# Editing an antibody Fv against a SPASM domain-containing protein

The target is a 4Fe4S-binding SPASM domain-containing protein from Nitrospirota.

Target sequence, possibly a single domain of the protein: MIYWLHIARQNDRTMLHKDRCPAVPSHNITTDFWEGGWFEYPDKERALAAMEQSGTNDHRKCPLCKP

Starting antibody Fv, numbered sequentially along each chain: VH: EVQLVQSGAEVKKPGSSVKVSCKASGGTFSKYGYSWVRQAPGQGLEWMGGIIHSLGAINYAQKFQGRVTITADESTSTAYMELSSLRSEDTAVYYCARAPLSTSSGRNYRISWGQGTLVTVSS VL: NFMLTQPHSVSESPGKTVTISCTRSSGSIESYNVYWYQQRPGSAPTTVIYRSNNRPSGVPDRFSGSIDSSSNSASLTISGLKTEDEADYYCQSSDSSDPGRVFGGGTKLTVL

Modelled complex:
């Protein structure tokens, strides 16, 4: 199952989402190299590992999709 | 002192490829993102793409999608940019740049630039 | 895609203050951080402002960055102008709905 990270360095936050979470953009998804953005991973383990390498301190799980 | 040292100038023929290296002399490679920016003679700065190795993330500017490949070698602290199917309009100085991923850097937050690599494409 | 528009050139006398604007064509300027780079002739760019209004260590406090939401623009302000400030200046920002990062066209600052 695909998982998403939303990294927002300006807010010191990374949020984990499941695939098809309503909060994940449904159109052209890009990353802001310096500030973060949306990152796709093939499974939860890789998404959680990337969250720990994000450089942000506030790590959350999306309350809508409950990953 | 932290330095980004790029490979030397190159002269290339149209249709060939070039691979430019960018070696960091300090800092832990996985704690930084790397970006490639070019500047044609007398022109402004143009973003080409970037890599965040620790996140497994690579992003390319749409203009270069399909011609540019950005890679990294963590063991040598080196980022690479390869541009294929070269044309005369690809003549430019190619820069690498890096920034820390940490939001807690404060006054230690520093975007560093390499010295640039001149690539000349001529028939 | 969005664009960042800068004046082509600005000039001002030593000791005075100059402001270089950077206007975003679509999307909100305040939603994404703005970076400012200085490039002297023959040299690589250096960062003078990061995350819209912060100075890296070693950049003089006469350099400042700001955001104006009403005009959808960022500004680089340089007070107490010195002849060494004569350079090209670029703004940069991004957009989560468009690929990549965008540079403004650059502004040549002349110190007369």
């Amino acid at each position: 199952m695909i998982y998403w990270l939303h990294i927002a360095r300006q807010n010191d936050r990374t949020m984990l989402h499941k695939d098809r979470c309503p909060a994940v953009p449904s159109h052209n998804i890009t990353t802001d190299f310096w500030e973060g953005g949306w990152f796709e991973y093939p499974d939860k383990e890789r998404a959680l590992a990337a969250m720990e390498q994000s450089g942000t301190n506030d790590h959350r799980k999306c309350p809508l999709c409950k990953p | 002192e932290v330095q980004l040292v790029q490979s030397g100038a190159e002269v290339k023929k149209p249709g060939s490829s070039v691979k430019v290296s960018c070696k960091a002399s300090g800092g832990t490679f996985s704690k930084y993102g790397y970006s490639w920016v070019r500047q044609a003679p007398g022109q402004g700065l143009e973003w080409m793409g970037g890599i965040i190795h620790s996140l497994g993330a690579i992003n390319y500017a749409q203009k270069f999608q399909g011609r540019v490949t950005i890679t990294a070698d963590e063991s040598t602290s080196t980022a690479y940019m390869e541009l294929s199917s070269l044309r005369s309009e690809d003549t430019a100085v190619y820069y690498c740049a890096r920034a820390p991923l940490s939001t807690s850097s404060g006054r230690n937050y520093r975007i560093s630039w390499g010295q640039g690599t001149l690539v000349t494409v001529s028939s | 895609n969005f664009m960042l528009t800068q004046p082509h050139s600005v000039s001002e006398s030593p000791g005075k203050t100059v402001t270089i604007s950077c206007t975003r064509s679509s999307g909100s300027i305040e939603s994404y951080n703005v970076y400012w780079y200085q490039q002297r002739p023959g040299s690589a760019p250096t960062t003078v402002i990061y995350r819209s209004n912060n100075r890296p260590s070693g950049v003089p406090d006469r350099f400042s960055g700001s955001i104006d939401s009403s005009s959808n623009s960022a500004s680089l302000t340089i007070s107490g102008l010195k002849t060494e400030d004569e350079a090209d200046y670029y703004c940069q920002s991004s957009d989560s709905s468009d690929p990549g990062r965008v540079f403004g066209g650059g502004t040549k600052l002349t110190v007369l």

All structures and binding outcomes described here are computed predictions, and none comes from an experiment.

## The heavy-chain loops at target Phe33 and Arg9

How does the starting design respond to heavy-chain Gly33Lys/light-chain Asp98Asn?

Prediction: It ranks far worse, so the starting sequence remains the working design. Heavy-chain Gly33, in CDR-H1, lies just within reach of target Phe33 and Trp34, while light-chain Asp98, in CDR-L3, grazes target Thr30. The edited Fv cannot be placed reliably on the target. A long, charged lysine may crowd the two aromatic rings, but the effects of the edits cannot be separated.

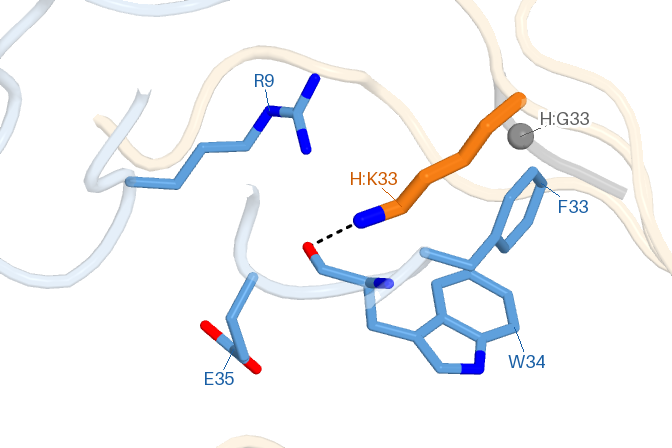
Heavy-chain Gly33Lys, with the old side chain in gray, the new one in orange, and target Arg9, Phe33, Trp34 and Glu35 in blue. Here and below, any dashes link polar atoms that lie close in one sampled model; the text follows the consensus of the predictions, so the two can differ.

What does heavy-chain Leu101Thr do in CDR-H3?

Prediction: Computed binding goes down, and the edit is dropped. The leucine rests against target Arg9 and hydrogen-bonds to it through its own backbone. Threonine is shorter and more polar, so it may cover the arginine less well, though there is no dependable structure to confirm this.

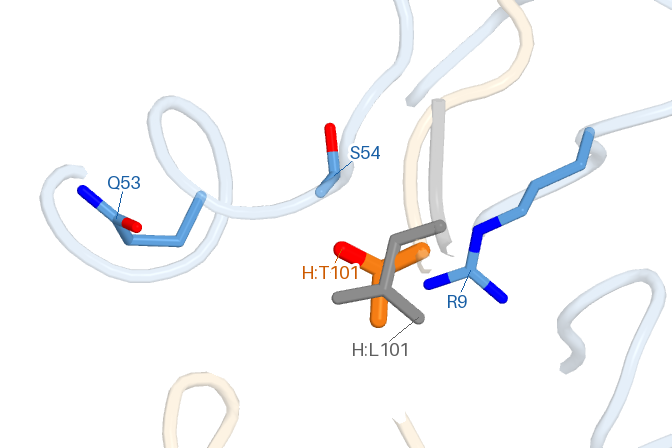
Heavy-chain Leu101Thr beside target Arg9, Gln53 and Ser54.

Where does heavy-chain Gly33Asp/Gly50Phe rank?

Prediction: It ranks far below the working design, which stays. Both glycines lightly touch target Phe33, and heavy-chain Gly33 also skirts target Trp34. How the new residues sit is uncertain. Glycine has no side chain, so either replacement could fill space that the target's rings need.

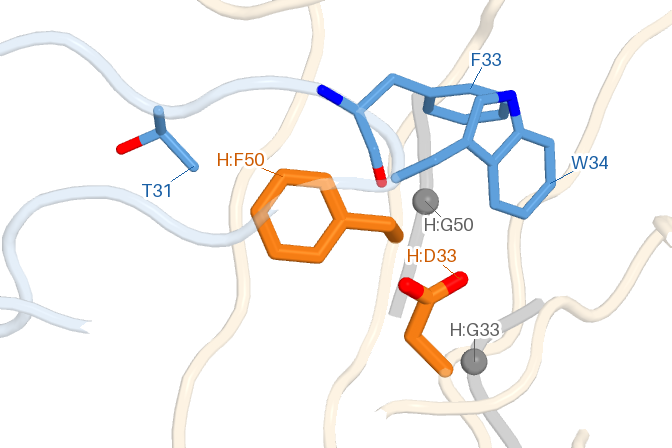
Heavy-chain Gly33Asp/Gly50Phe with target Thr31, Phe33 and Trp34.

What follows from heavy-chain Ser102Lys?

Prediction: The ranking hardly moves, and serine is retained. Either residue makes only glancing contact with target Gly55, which suggests that this CDR-H3 side chain contributes little. Heavy-chain Leu55 loses its packing against target Gln53 at no evident cost.

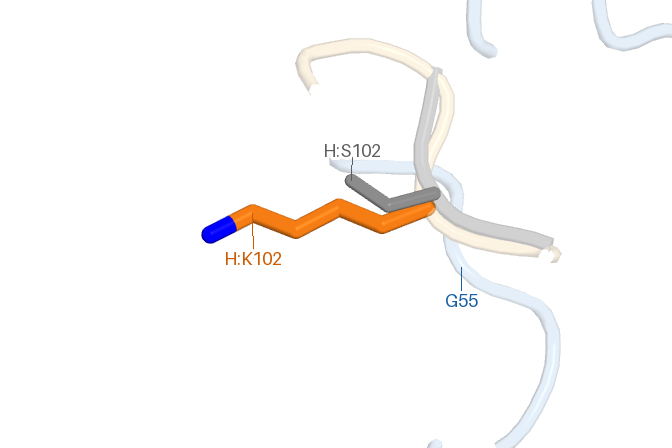
Heavy-chain Ser102Lys next to target Gly55.

How does heavy-chain Leu101Asp/Thr103Lys fare?

Prediction: This design ranks about the same and is not adopted. The aspartate only brushes target Arg9. The lysine gives up threonine's packing against target Arg9 and Asp12, along with its hydrogen bonds to Asp12 and the Gly55 backbone, and finds no stable partner. Heavy-chain Leu55 also parts from target Gln53, and light-chain Asn33 from target Glu35.

New hydrogen bonds may offset these losses. Heavy-chain Ser54 and Tyr109 reach the target backbone at Gln53 and Trp34 respectively, and the backbone of heavy-chain Pro100 bonds to target Arg9.

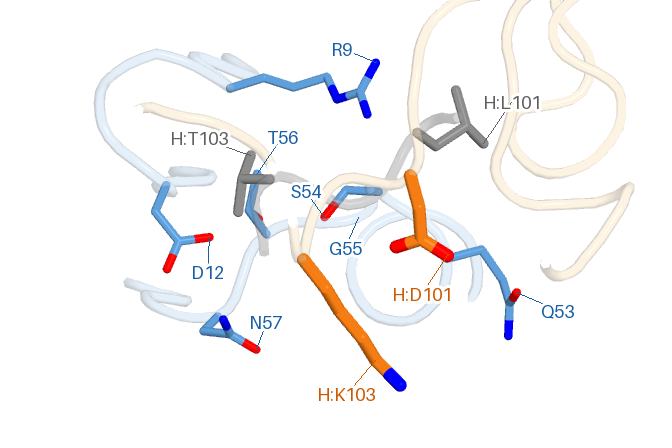
Heavy-chain Leu101Asp/Thr103Lys among target Arg9, Asp12 and Gln53 through Asn57.

What is the effect of heavy-chain Tyr34Val/Ile52Leu?

Prediction: Computed binding falls sharply, and both edits are discarded. Heavy-chain Ile52, in CDR-H2, sits against target Phe33, which heavy-chain Tyr34 only grazes. No trustworthy arrangement emerges for the edited complex. Leucine's different branching might spoil the fit to the ring, or removing the tyrosine might unsettle CDR-H1.

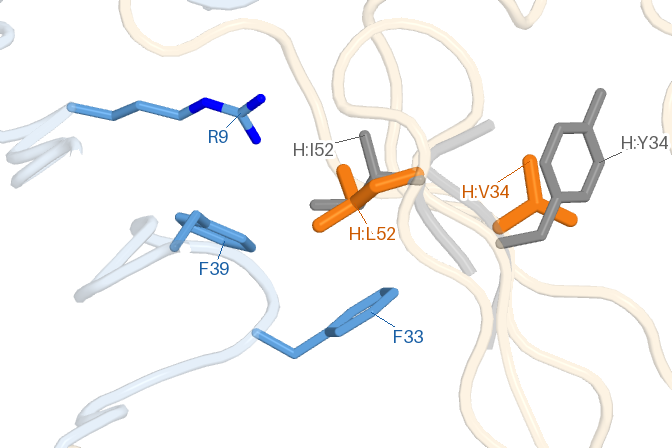
Heavy-chain Tyr34Val/Ile52Leu with target Arg9, Phe33 and Phe39.

## CDR-L3 and the heavy chain around target Trp34

What happens with light-chain Arg101Phe?

Prediction: The design ranks better and becomes the working design. The CDR-L3 arginine forms a salt bridge with target Asp32 and leans on target Trp34. Phenylalanine loses the bridge but keeps the tryptophan contact. Heavy-chain Ile111 now also meets target Trp34, and light-chain Gly100 gains a backbone-to-backbone hydrogen bond with target Thr31. A more hydrophobic setting for the tryptophan seems to be worth more here than the charge pair.

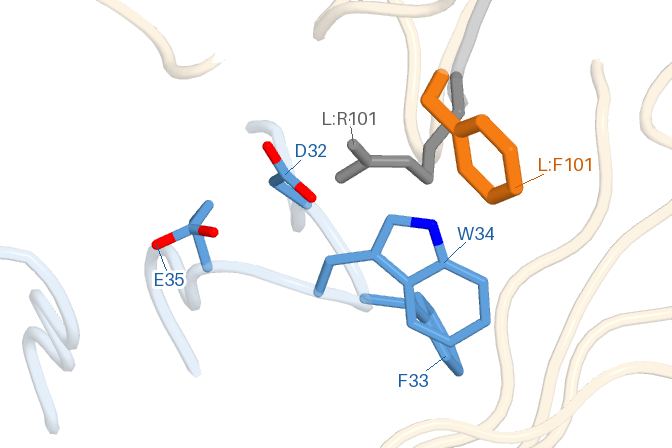
Light-chain Arg101Phe beside target Asp32, Phe33, Trp34 and Glu35.

On this background, how does heavy-chain Leu101Trp compare?

Prediction: It ranks lower, so leucine stays. Tryptophan keeps the backbone hydrogen bond to target Arg9 and spreads across target Ile7, Arg9, Phe33, Glu35, Gly36 and Phe39. Other CDR-H3 residues gain contacts with target Arg9 and Trp34. However, heavy-chain Thr103 loses its hold on target Arg9 and Asp12. The large ring may rearrange the loop at a cost that the added packing does not repay.

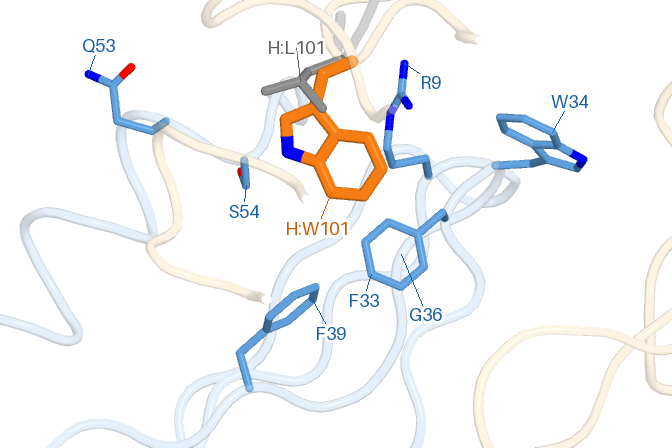
Heavy-chain Leu101Trp with target residues including Arg9, Phe33, Gly36 and Phe39.

Which way does heavy-chain Ala99Arg move computed binding?

Prediction: It goes down, and alanine is kept. Both residues contact target Trp34 from CDR-H3, and arginine adds a salt bridge to target Glu35. Meanwhile light-chain Tyr35 comes away from target Trp34, heavy-chain Thr103 from target Thr56, and heavy-chain Ser104 from target Asn57. A small side chain probably lets its neighbors settle more closely against the target.

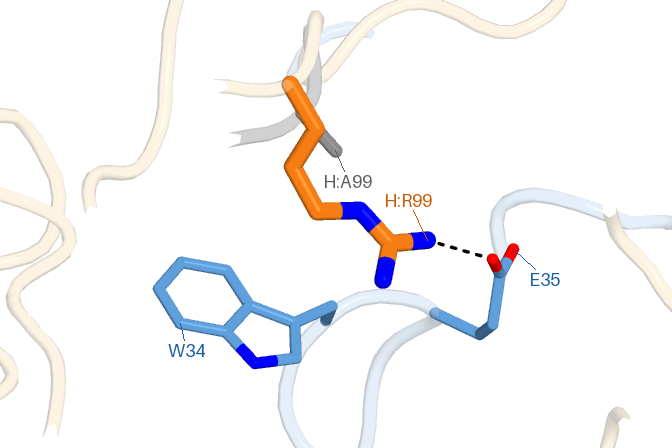
Heavy-chain Ala99Arg near target Trp34 and Glu35.

What comes of light-chain Gly100Tyr?

Prediction: The result ranks worse and is set aside. Tyrosine lies against target Thr30, but the glycine's backbone hydrogen bond with target Thr31 disappears. The heavy-chain contacts from Thr103 to target Thr56 and from Ser104 to target Asn57 go too. Glycine's flexibility may be what allows CDR-L3 to pair with the target backbone.

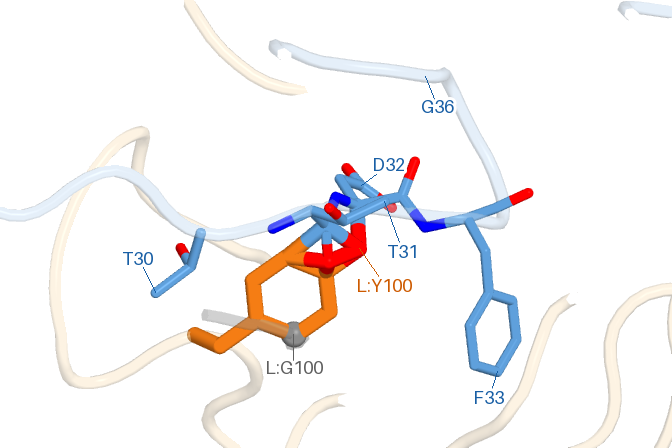
Light-chain Gly100Tyr alongside target Thr30 through Phe33 and Gly36.

How does heavy-chain Gly50Leu/light-chain Ser94Asp rank?

Prediction: It ranks much lower, leaving the working design unchanged. Light-chain Ser94 touches and hydrogen-bonds to target Asp32, so an aspartate there could bring like charges together. The leucine adds bulk where heavy-chain Gly50 borders target Phe33. Either could be harmful, and the modelled complex is too uncertain to distinguish them.

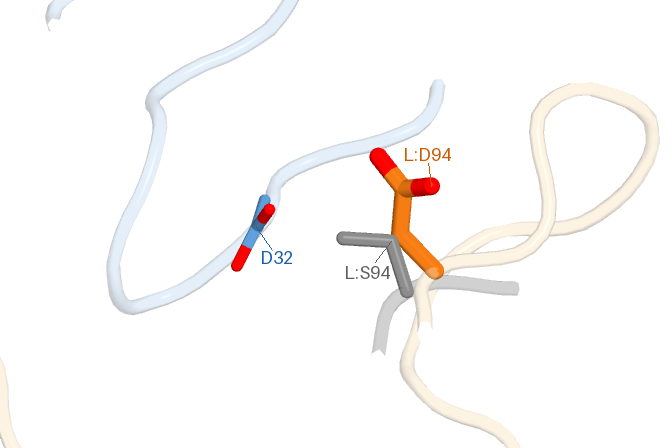
Light-chain Ser94Asp with target Asp32.

What about heavy-chain Leu101Trp/light-chain Gly100Met?

Prediction: Computed binding declines, and neither edit is carried forward. The original residues make backbone hydrogen bonds to target Arg9 and Thr31 respectively, while their replacements have no reliable placement. The tryptophan already ranks lower alone. Methionine does not rescue it, though its own effect is unknown.

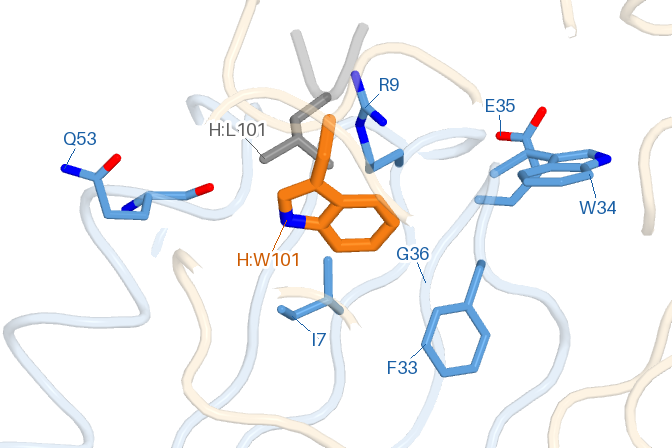
Heavy-chain Leu101Trp amid target Ile7, Arg9, Phe33 through Gly36, and Gln53.

## CDR-L1 and the heavy-chain loops at target Glu35, Arg9 and Phe33

Where does light-chain Asn33Glu/Asp95Ile leave the ranking?

Prediction: It stays roughly level, and the pair is not adopted. In CDR-L1, Asn33 touches and hydrogen-bonds to target Glu35. Glutamate loses that bond but packs against target Gln10 and Glu35, and light-chain Arg51 gains packing with the same target glutamate. Heavy-chain Ser104 loses its bond to target Asn57. Light-chain position 95 only skims target Thr30 with either residue. The gains and losses may simply cancel.

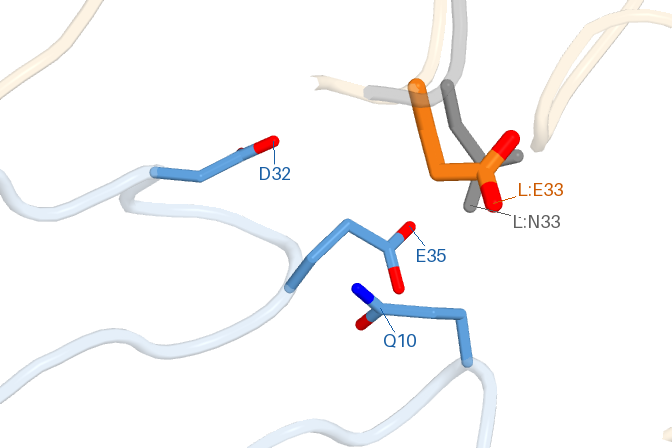
Light-chain Asn33Glu near target Gln10, Asp32 and Glu35.

How does the working design respond to heavy-chain Leu101His?

Prediction: It ranks worse, so leucine remains. Histidine preserves the packing and backbone hydrogen bond with target Arg9 and adds a side-chain hydrogen bond to it. The one loss is the bond from heavy-chain Ser104 to target Asn57, which the preceding design sheds without penalty. The contacts therefore do not explain this result.

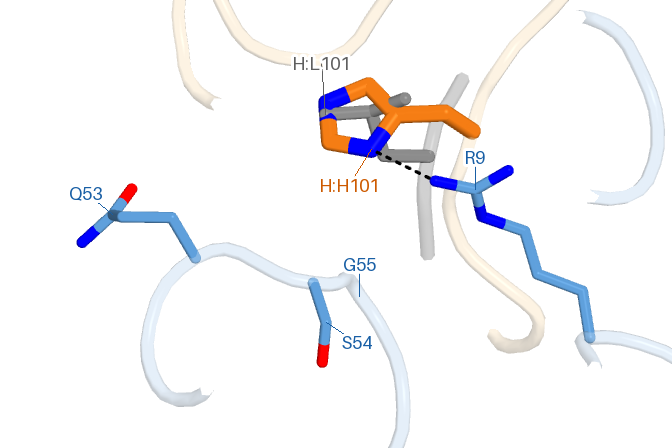
Heavy-chain Leu101His beside target Arg9, Gln53, Ser54 and Gly55.

What does heavy-chain Ile51Trp do in CDR-H2?

Prediction: Computed binding drops, and the edit is left out. Neither side chain makes more than marginal contact with target Phe33. Further along the loop, heavy-chain Ser54 gains a hydrogen bond to the backbone of target Gln53, while heavy-chain Leu55 stops packing against that residue. The cost may lie in fitting a bulky ring within the antibody itself.

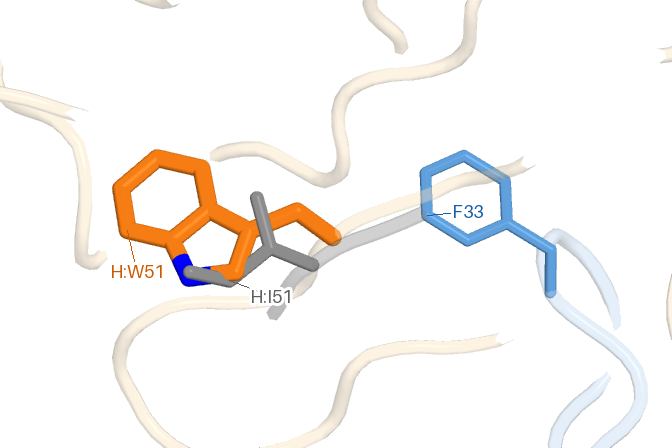
Heavy-chain Ile51Trp with target Phe33.

How does light-chain Asn33Val fare?

Prediction: It ranks higher and joins light-chain Arg101Phe in the working design. Valine gives up the hydrogen bond to target Glu35 but nestles against both target Gln10 and Glu35, and light-chain Arg51 gains packing with the latter. Glutamate at this position makes the same contacts without a gain in rank, albeit alongside a second edit. Valine's advantage may be that it packs without putting a negative charge beside target Glu35.

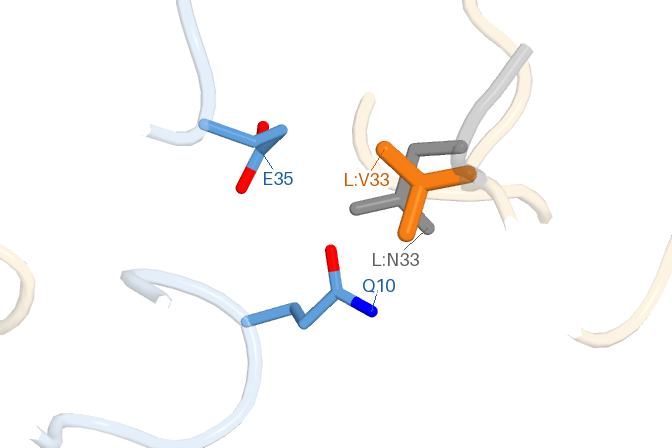
Light-chain Asn33Val next to target Gln10 and Glu35.

What is the outcome of heavy-chain Gly50Trp?

Prediction: The design ranks far worse, and glycine stays. Tryptophan presses against target Thr31 and Phe33, and light-chain Ser96 picks up packing with target Thr30. Yet packing is lost between heavy-chain Ser35 and target Trp34, light-chain Val33 and target Gln10, and light-chain Tyr35 and target Glu35. Bulk here probably pushes the target out of its seat between the chains. That reading also fits the paired edits that put phenylalanine or leucine at this position.

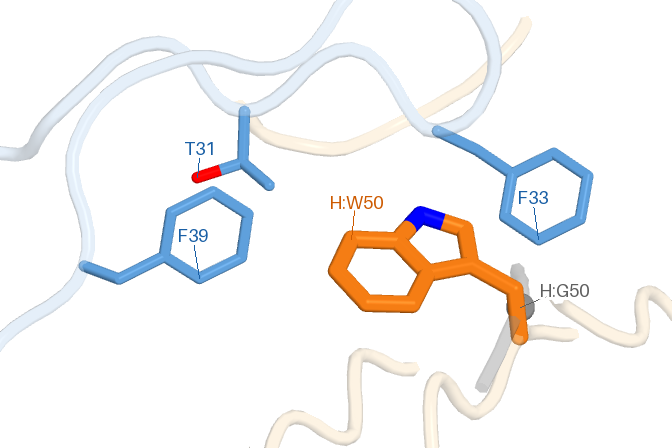
Heavy-chain Gly50Trp with target Thr31, Phe33 and Phe39.

What happens with heavy-chain Asn59Arg/light-chain Asp98Arg?

Prediction: Computed binding goes up, and both edits enter the working design. Heavy-chain Asn59, in CDR-H2, rests on target Phe33. The longer arginine keeps that contact and hydrogen-bonds to target Thr31 and the backbone of target Trp38, while heavy-chain Ile52 gains packing against target Phe39. Light-chain Arg98 stays peripheral, grazing target Thr31 as well as Thr30. The contacts point toward the heavy-chain edit, but neither is tested alone, and the light-chain charge reversal could also matter.

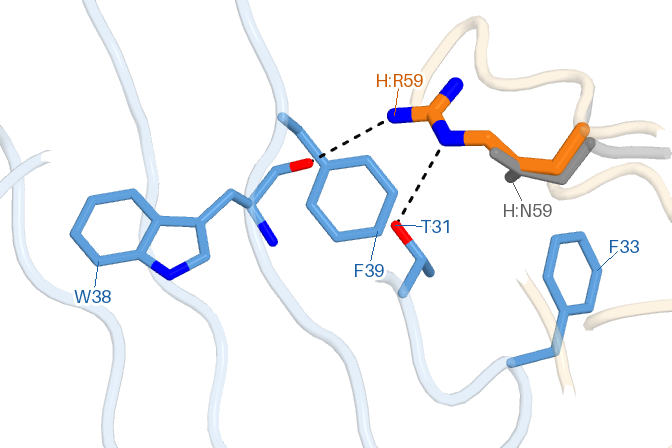
Heavy-chain Asn59Arg among target Thr31, Phe33, Trp38 and Phe39.

## The whole interface

The best design overall carries heavy-chain Asn59Arg and light-chain Asn33Val/Asp98Arg/Arg101Phe. It ranks far better than the start, and its interface is predicted with moderate confidence.

Final sequence: VH: EVQLVQSGAEVKKPGSSVKVSCKASGGTFSKYGYSWVRQAPGQGLEWMGGIIHSLGAIRYAQKFQGRVTITADESTSTAYMELSSLRSEDTAVYYCARAPLSTSSGRNYRISWGQGTLVTVSS VL: NFMLTQPHSVSESPGKTVTISCTRSSGSIESYVVYWYQQRPGSAPTTVIYRSNNRPSGVPDRFSGSIDSSSNSASLTISGLKTEDEADYYCQSSDSSRPGFVFGGGTKLTVL

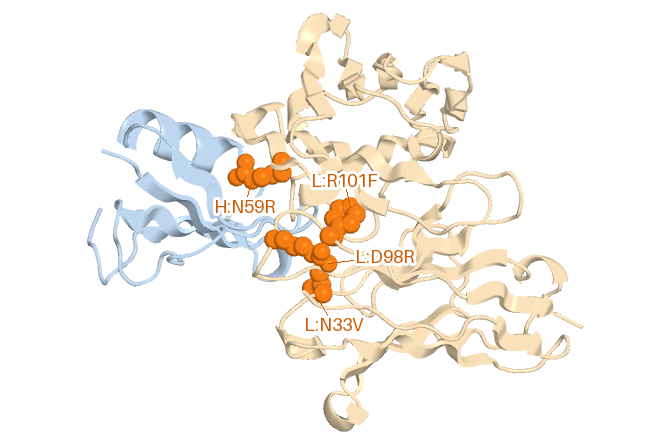
The whole final complex, with the target in pale blue, the binder in pale orange and the side chains that differ from the start as orange spheres.

The predictions favor a close, largely hydrophobic fit around target Phe33 and Trp34. Heavy-chain Trp47, Ile52 and Arg59 meet the phenylalanine. Heavy-chain Ser35, Ala97, Ala99 and Ile111 surround the tryptophan together with light-chain Tyr35, Tyr37 and Phe101. Phenylalanine is preferred over arginine at light-chain 101, while heavy-chain 50 does best as glycine and heavy-chain 99 as alanine. Heavy-chain Gly33 and Ile52 also look worth keeping, although that evidence comes only from paired edits.

Around this core, the favored design offers target Glu35 a salt bridge from light-chain Arg51, a hydrogen bond from light-chain Tyr35 and a small, nonpolar neighbor in light-chain Val33. Light-chain Ser94 bonds to target Asp32, and both light-chain Gly100 and heavy-chain Arg59 bond to target Thr31. Heavy-chain Leu55 covers target Ile7, Phe39, Ala50 and Gln53. Heavy-chain Leu101 lies against target Arg9, and no tested replacement outranks it. The small hydroxyl residues at heavy-chain 103 and 104 engage target Asp12 and Gly55 through Asn57, though one paired edit replaces both heavy-chain Leu101 and Thr103 with little change.

The predictions disfavor bulk at heavy-chain 50, 51 and 99 or light-chain 100, aromatic rings or threonine at heavy-chain 101, and possibly an acidic residue facing target Asp32. An added contact or salt bridge is not enough to raise computed binding when it comes at the expense of the surrounding fit.